# A helical minibinder on the strands of ribosomal protein bL21

The starting design is a 63-residue minibinder that rests its second and third helices against the strands and neighboring loops of its target, large ribosomal subunit protein bL21 from an unclassified Candidatus Omnitrophota bacterium.

Target sequence: MSKYVIVSSGGRQYTLEENTVVKVEKLDLAGAKEVKLDQILAYKDGDNVFFGQPHLTNVEVLCDVLGEEKQKKVINFKFKRRKGYKRKKGHRQVLLKLKVKSIQLKEV

Starting binder: GYERRFRRALRRARSNPERRRAFQRHLELLLRDLRDGLISQREFIRLAAKAQRRMERAVRASQ

Predicted starting complex, target first:
């Protein structure tokens, strides 16, 4: 029976299961190879659901950082490129690939 | 709505395990609606916390 958590990151919600890969909005990790997610909204283990008010503090979610993925953007030629000059060209939406290593409920 | 149905399920429960199971089923419905975007995080927390307190009162009253 698989377990999962609902986490909040960057204003978005993600459903995470152990040993799965998820793409989230980039986090400032300063080159770290592992990350613990700390905004845990809910945790489900089989028939048991736990929830936070607003976050669970006794659930640890550990992920391996697999790398970043830059979304390929088609530059819209209809805009005549003046926008790029003002906005520092090259900004793309960047996703962070995380492998969920463990989801552990810790007794407090 | 959710709360009326949940209160009815609690009144029908004959044991504390049944009361806790009714609460867990209620949480699963709320969690599904959160995942589907039908309720916000704030609403999910509010509804879940209220249901928990109601379940705990029912369990205490049966001791």
């Amino acid at each position: 029976m698989s377990k999962y958590v609902i986490v909040s990151s960057g204003g978005r919600q993600y459903t995470l299961e152990e040993n799965t890969v998820v793409k989230v909005e980039k986090l400032d990790l300063a080159g770290a190879k592992e990350v613990k997610l700390d905004q845990i909204l809910a945790y489900k283990d089989g028939d048991n659901v736990f929830f936070g008010q607003p976050h669970l503090t006794n659930v640890e979610v550990l992920c391996d950082v697999l790398g970043e993925e830059k979304q390929k953007k088609v530059i819209n030629f209809k805009f005549k490129r003046r926008k790029g000059y003002k906005r520092k060209k090259g900004h793309r939406q960047v996703l962070l690939k995380l492998k969920v290593k463990s989801i552990q409920l810790k007794e407090v | 709505g959710y709360e009326r149905r949940f209160r009815r399920a609690l009144r029908r429960a004959r044991s504390n395990p049944e009361r806790r199971r009714a609460f867990q089923r209620h949480l699963e419905l709320l969690l599904r609606d959160l995942r589907d975007g039908l309720i916000s995080q704030r609403e999910f927390i509010r509804l879940a916390a209220k249901a928990q307190r109601r379940m705990e009162r029912a369990v205490r009253a049966s001791q």

The structures here are models, so every effect on binding is a prediction rather than a measurement.

From helix 2, binder L27 and L31 cover target V49, with L31 also reaching Y4, while Q24 hydrogen bonds to the V49 backbone. From helix 3, binder F44, A48, A49 and Q52 gather around target F51, Q41 touches L41, and I45 lies against a loop. Each candidate is made from the template, the best design so far, and compared with it.

## The surface around target F51 and L41

What happens with Q to R at position 24, L to F at 27 and A to R at 48? The candidate ranks lower. The original residues contact target V49 and F51, and all three replacements are bulkier. Crowding is plausible, but the model finds no reliable placement to confirm it.

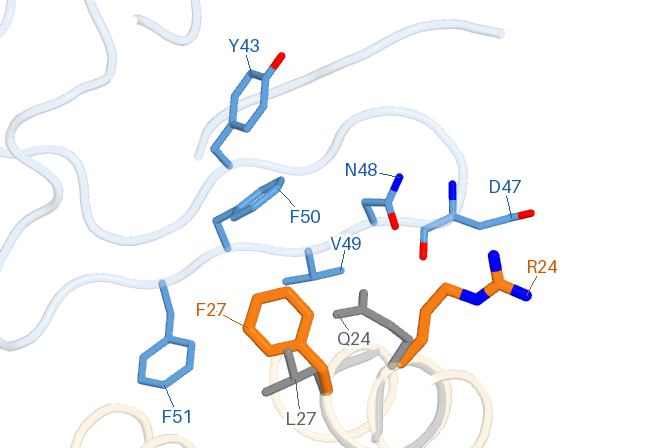
Binder L27F and Q24R near target V49 and F51, overlaid on the earlier pose, with old side chains gray, new ones orange and target residues blue. Dashes in these pictures mark polar contacts in a single prediction; the discussion ignores those that don't recur across predictions.

How does Q to D at position 41 fare alone? Computed binding goes down. Binder Q41 leans on target L41, and with aspartate the docking becomes uncertain. The shorter side chain may bring a charge beside that leucine without reaching a polar partner.

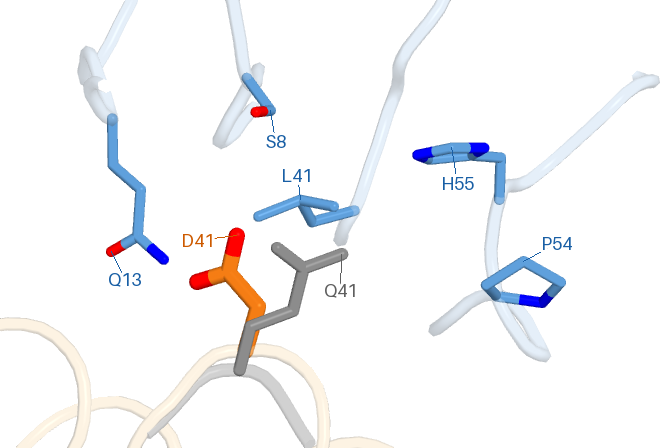
Binder Q41D, overlaid on the earlier pose, near target S8, Q13 and L41.

What about R to E at position 35 with A to P at 48? The pair underperforms in silico. Binder R35 only grazes target Y4, I6 and T15, while A48 sits on F51. Proline tends to disrupt helices, though the unsettled model cannot separate that from the charge reversal.

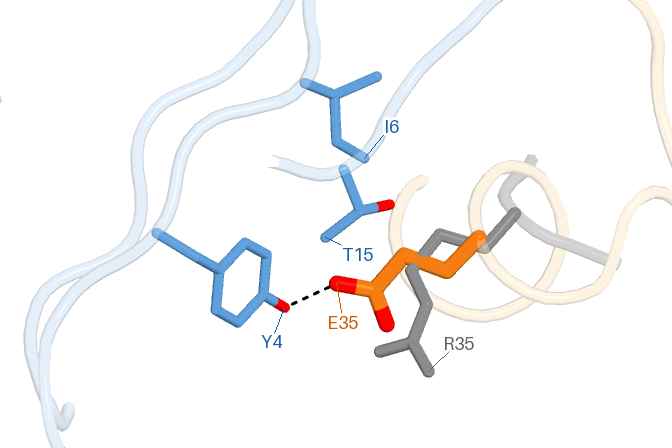
Binder R35E near target Y4, I6 and T15.

What comes of L to R at position 31, F to T at 44 and A to L at 48? They are predicted to weaken binding, and no clear arrangement emerges. Binder L31 covers target Y4 and V49, and F44 covers A42 and F51, so polar replacements probably sacrifice hydrophobic contact. The larger residue at 48 may also matter.

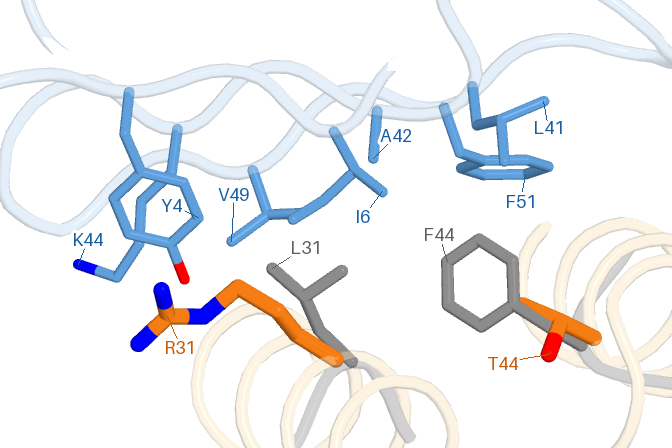
Binder L31R and F44T, overlaid on the earlier pose, near target Y4, A42, V49 and F51.

And L to Y at position 27, E to R at 28 and Q to L at 41? This candidate ranks lower. Binder E28 touches target K44 and lies near the like-charged D47, so arginine could trade one repulsion for another. The other two mutations alter contacts with target V49, F51 and L41, and the uncertain docking singles out none of them.

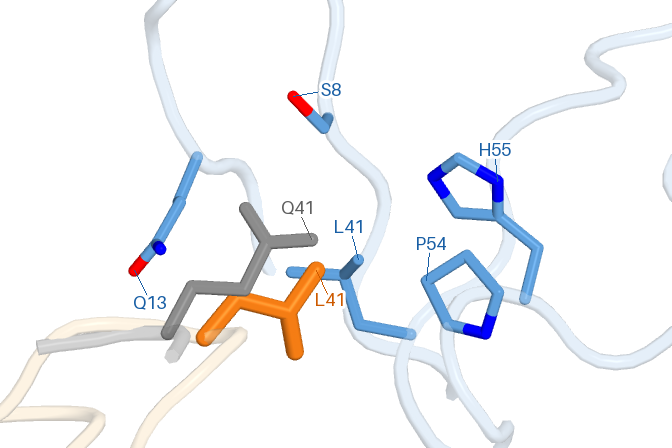
Binder Q41L, overlaid on the earlier pose, near target Q13 and L41.

How do R to T at position 25, Q to D at 41 and A to E at 49 combine? By the model, the candidate is less likely to bind and has no dependable pose. Binder R25 has no lasting target contact, while A49 touches target F51, an awkward neighbor for an acid. D41 already underperforms alone.

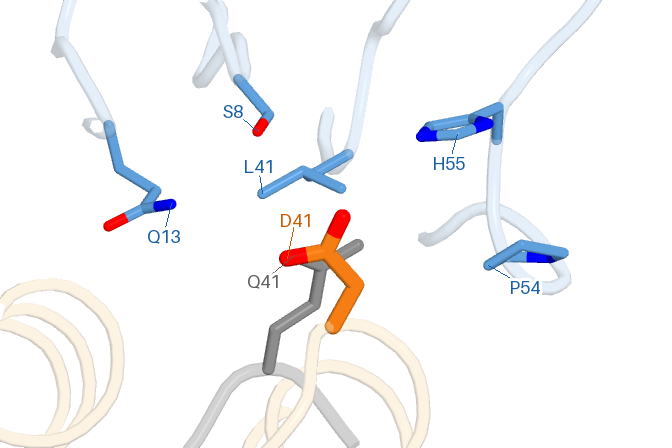
Binder Q41D near target S8, Q13 and L41.

What does I to N at position 45 do? Computed binding drops. Binder I45 rests on target Q53 and P54, and asparagine leaves the placement in doubt. This loop seems to prefer a nonpolar partner.

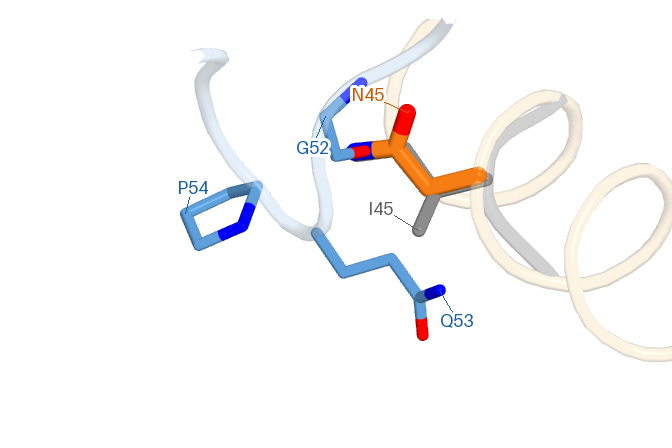
Binder I45N, overlaid on the earlier pose, near target G52, Q53 and P54.

What follows from Q to E at position 41, A to G at 48 and M to K at 55? The candidate ranks far higher and becomes the template. Where binder Q41 only touches target L41, E41 also lies against Q13 and hydrogen bonds to S8 and Q13, suitable donors for a carboxylate. G48 hardly reaches target F51, and position 55 has no steady contact before or after.

The binder also shifts. Its R20 gains a salt bridge to target D47 and its F23 meets V49, while L27, L31 and F44 lose target V49, Y4 and A42 respectively. Glycine may allow that movement, but the three mutations share the credit.

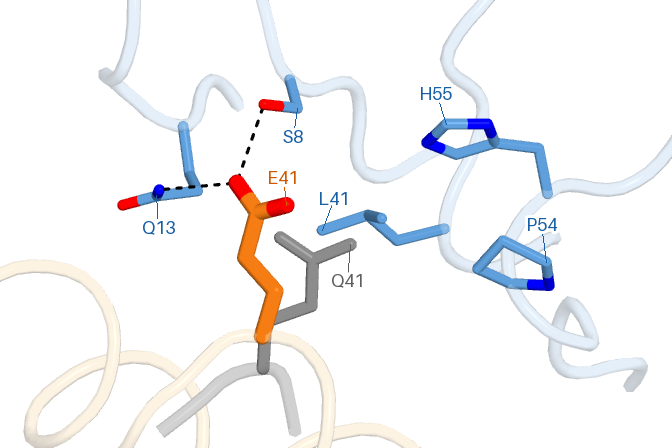
Binder Q41E near target S8, Q13 and L41.

## The strands around target I6 and Q13

Does L to I at position 31 make a difference? Computed binding goes up, and I31 joins the template. Leucine touches target I6, whereas isoleucine reaches both Y4 and I6, suggesting that its branching fits this hydrophobic patch better. Binder L27, R35 and F44 also pick up target K44, Q13 and A42 respectively.

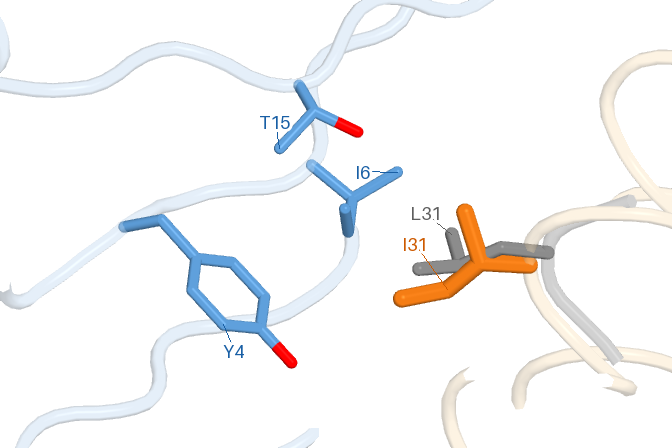
Binder L31I near target Y4 and I6.

What about E to Q at position 41 with I to S at 45? The pair is predicted to weaken binding sharply. Binder Q41 keeps target L41 but loses the hydrogen bonds to S8 and Q13, and R35 also leaves Q13. S45 trades packing on target G52 and P54 for a hydrogen bond to the G52 backbone, which apparently cannot cover the combined losses.

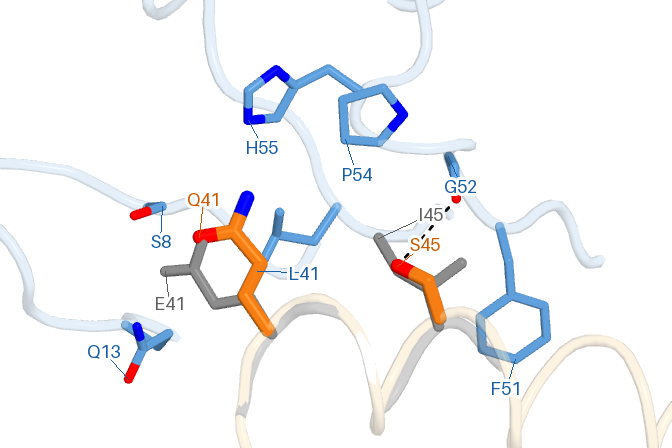
Binder E41Q and I45S near target S8, Q13, G52 and P54.

How does L to T at position 34 fare? It ranks far lower. Both residues touch target Q13, though binder R35 loses its own contact there. Threonine offers less nonpolar surface and suits helices less well, but the contacts alone hardly explain so large a drop.

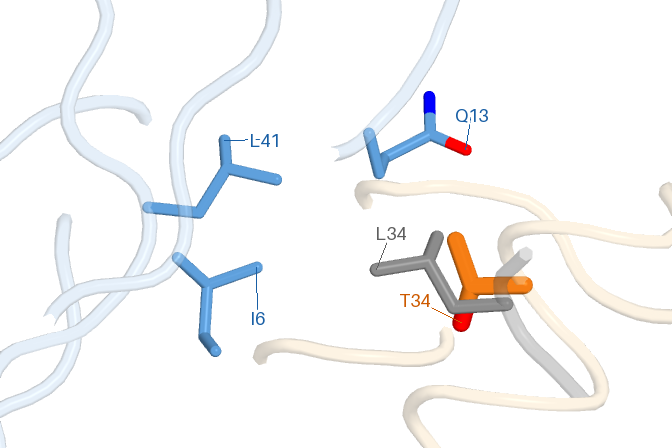
Binder L34T near target I6, Q13 and L41.

## The hydrophobic patch at target V49 and F51

What happens with F to V at position 23? Computed binding holds about level, so the template keeps F23. Valine still touches target V49, suggesting that a ring is optional. Other contacts reshuffle: binder L27 gains target Y4 and V49, for example, while Q24 loses a hydrogen bond to K44.

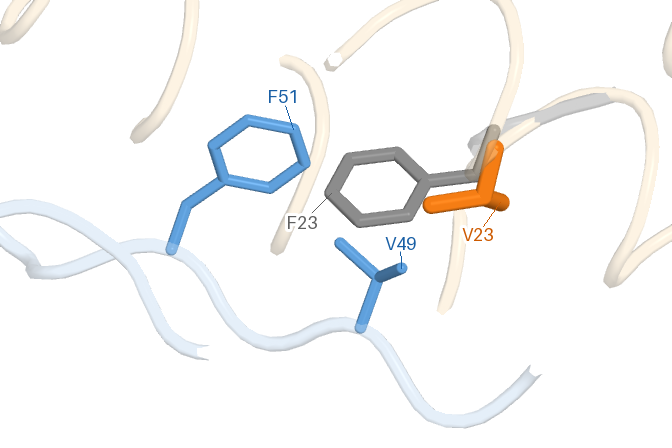
Binder F23V near target V49 and F51, with the old binder laid onto the new pose.

And F to Y at position 44? The candidate underperforms badly in silico. Binder F44 contacts target I6, L41, A42 and F51, but tyrosine keeps only the last two, and R35 slips off target Q13. The added hydroxyl probably fits poorly among these nonpolar side chains.

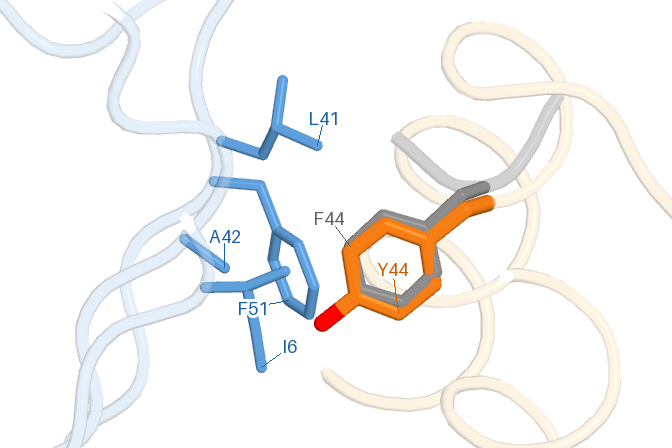
Binder F44Y near target I6, L41, A42 and F51.

## The polar site at target S8 and Q13

What does E to R at position 41 do? Computed binding falls steeply. Glutamate hydrogen bonds to target S8 and Q13, while arginine yields no trustworthy placement. Its side chain donates hydrogen bonds where an acceptor seems to be needed.

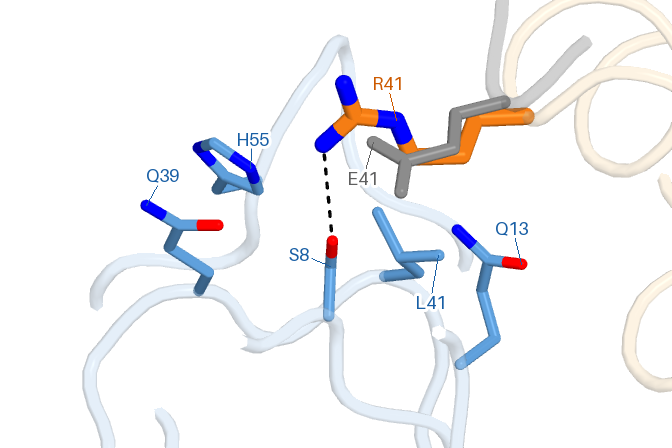
Binder E41R near target S8, Q13 and L41.

How about E to K at position 41? By the model, it is much less likely to bind. Lysine still touches target L41 but loses both hydrogen bonds, and binder R35 parts from Q13. A long side chain alone is apparently insufficient.

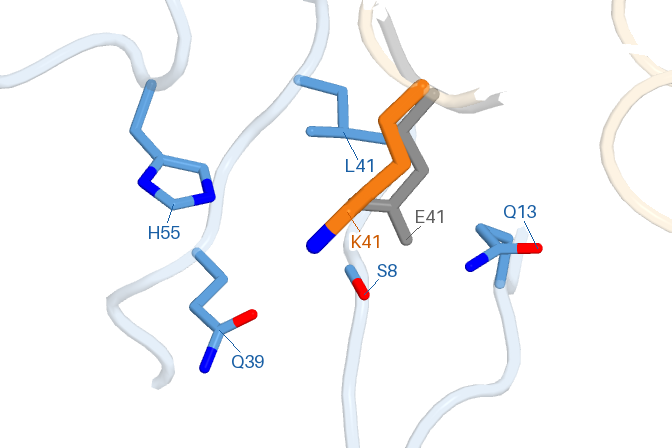
Binder E41K near target S8, Q13 and L41.

What comes of I to L at position 31, L to V at 34 and E to Q at 41? The candidate ranks far lower, with no settled docking. These conservative-looking mutations undo the favorable I31, shorten a contact with target Q13 and remove the charge facing S8 and Q13. Their separate costs are unknown.

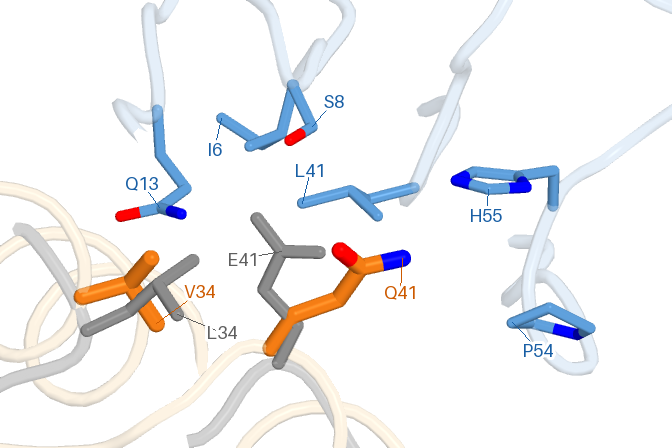
Binder E41Q and L34V near target I6, S8 and Q13.

## The loop after target F51

What happens with A to R at position 49 and V to I at 59? The pair is predicted to strengthen binding and enters the template. Binder A49 just brushes target F51, whereas arginine lies along F51 and Q53 and hydrogen bonds to the backbone of F51 and G52. Binder R35 also gains a bond to the target Q13 backbone. Position 59 makes no steady contact, but an indirect contribution remains possible.

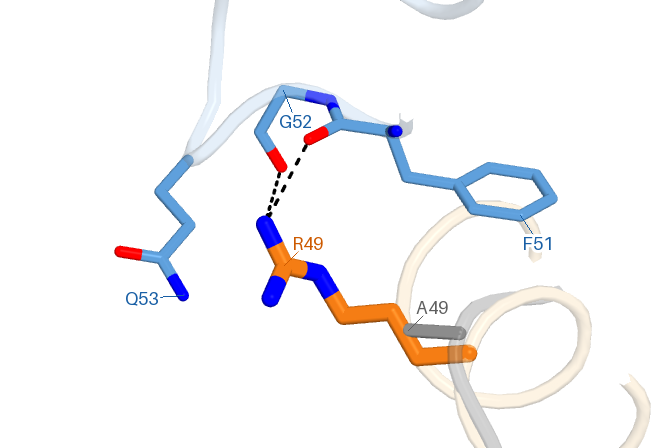
Binder A49R near target F51, G52 and Q53.

What does R to Q at position 49 change? The ranking is essentially the same, and R49 stays. Glutamine keeps the contact with target F51 but loses Q53 and both backbone hydrogen bonds. Those bonds therefore look dispensable, and they may not explain the previous gain.

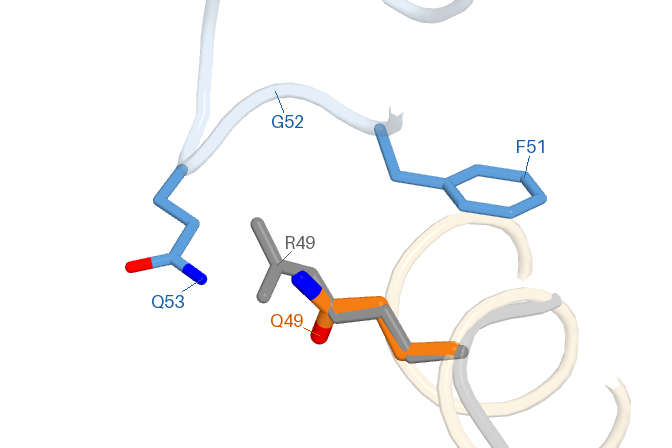
Binder R49Q near target F51, G52 and Q53.

## What the target wants

The best design carries I31, E41, G48, R49, K55 and I59. It ranks far above the start, and its interface is predicted with confidence.

Final binder: GYERRFRRALRRARSNPERRRAFQRHLELLIRDLRDGLISEREFIRLGRKAQRRKERAIRASQ

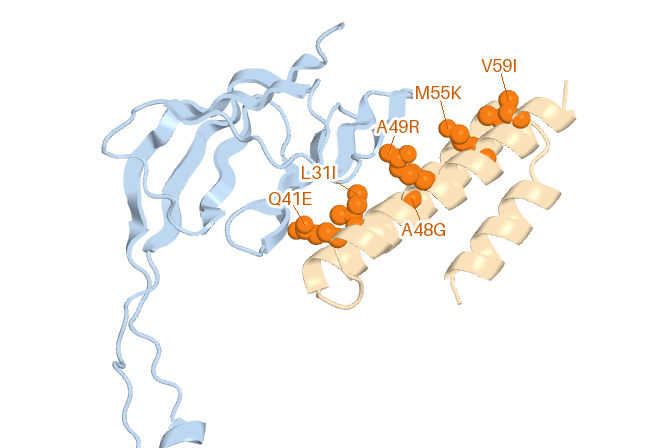
The final complex, with the target pale blue, the binder pale orange and side chains that differ from the start as orange spheres.

The predictions favor a hydrophobic center with well-placed polar contacts around it. On the binder, that means isoleucine at 31 against target Y4 and I6, leucine at 34 beside Q13, phenylalanine at 44 against A42 and F51, and isoleucine at 45 on the G52 to P54 loop. Position 41 does best with glutamate, which reaches target S8 and Q13.

Binder R20, Q24 and R35 add modeled polar contacts with target D47, K44 and Q13, though none is tested alone. A small residue at 48 looks prudent, with the same caveat. Position 23 accepts phenylalanine or valine, and 49 accepts arginine or glutamine.

The predictions argue against a positive charge or the shorter aspartate at 41, threonine at 34, tyrosine at 44 and small polar residues at 45.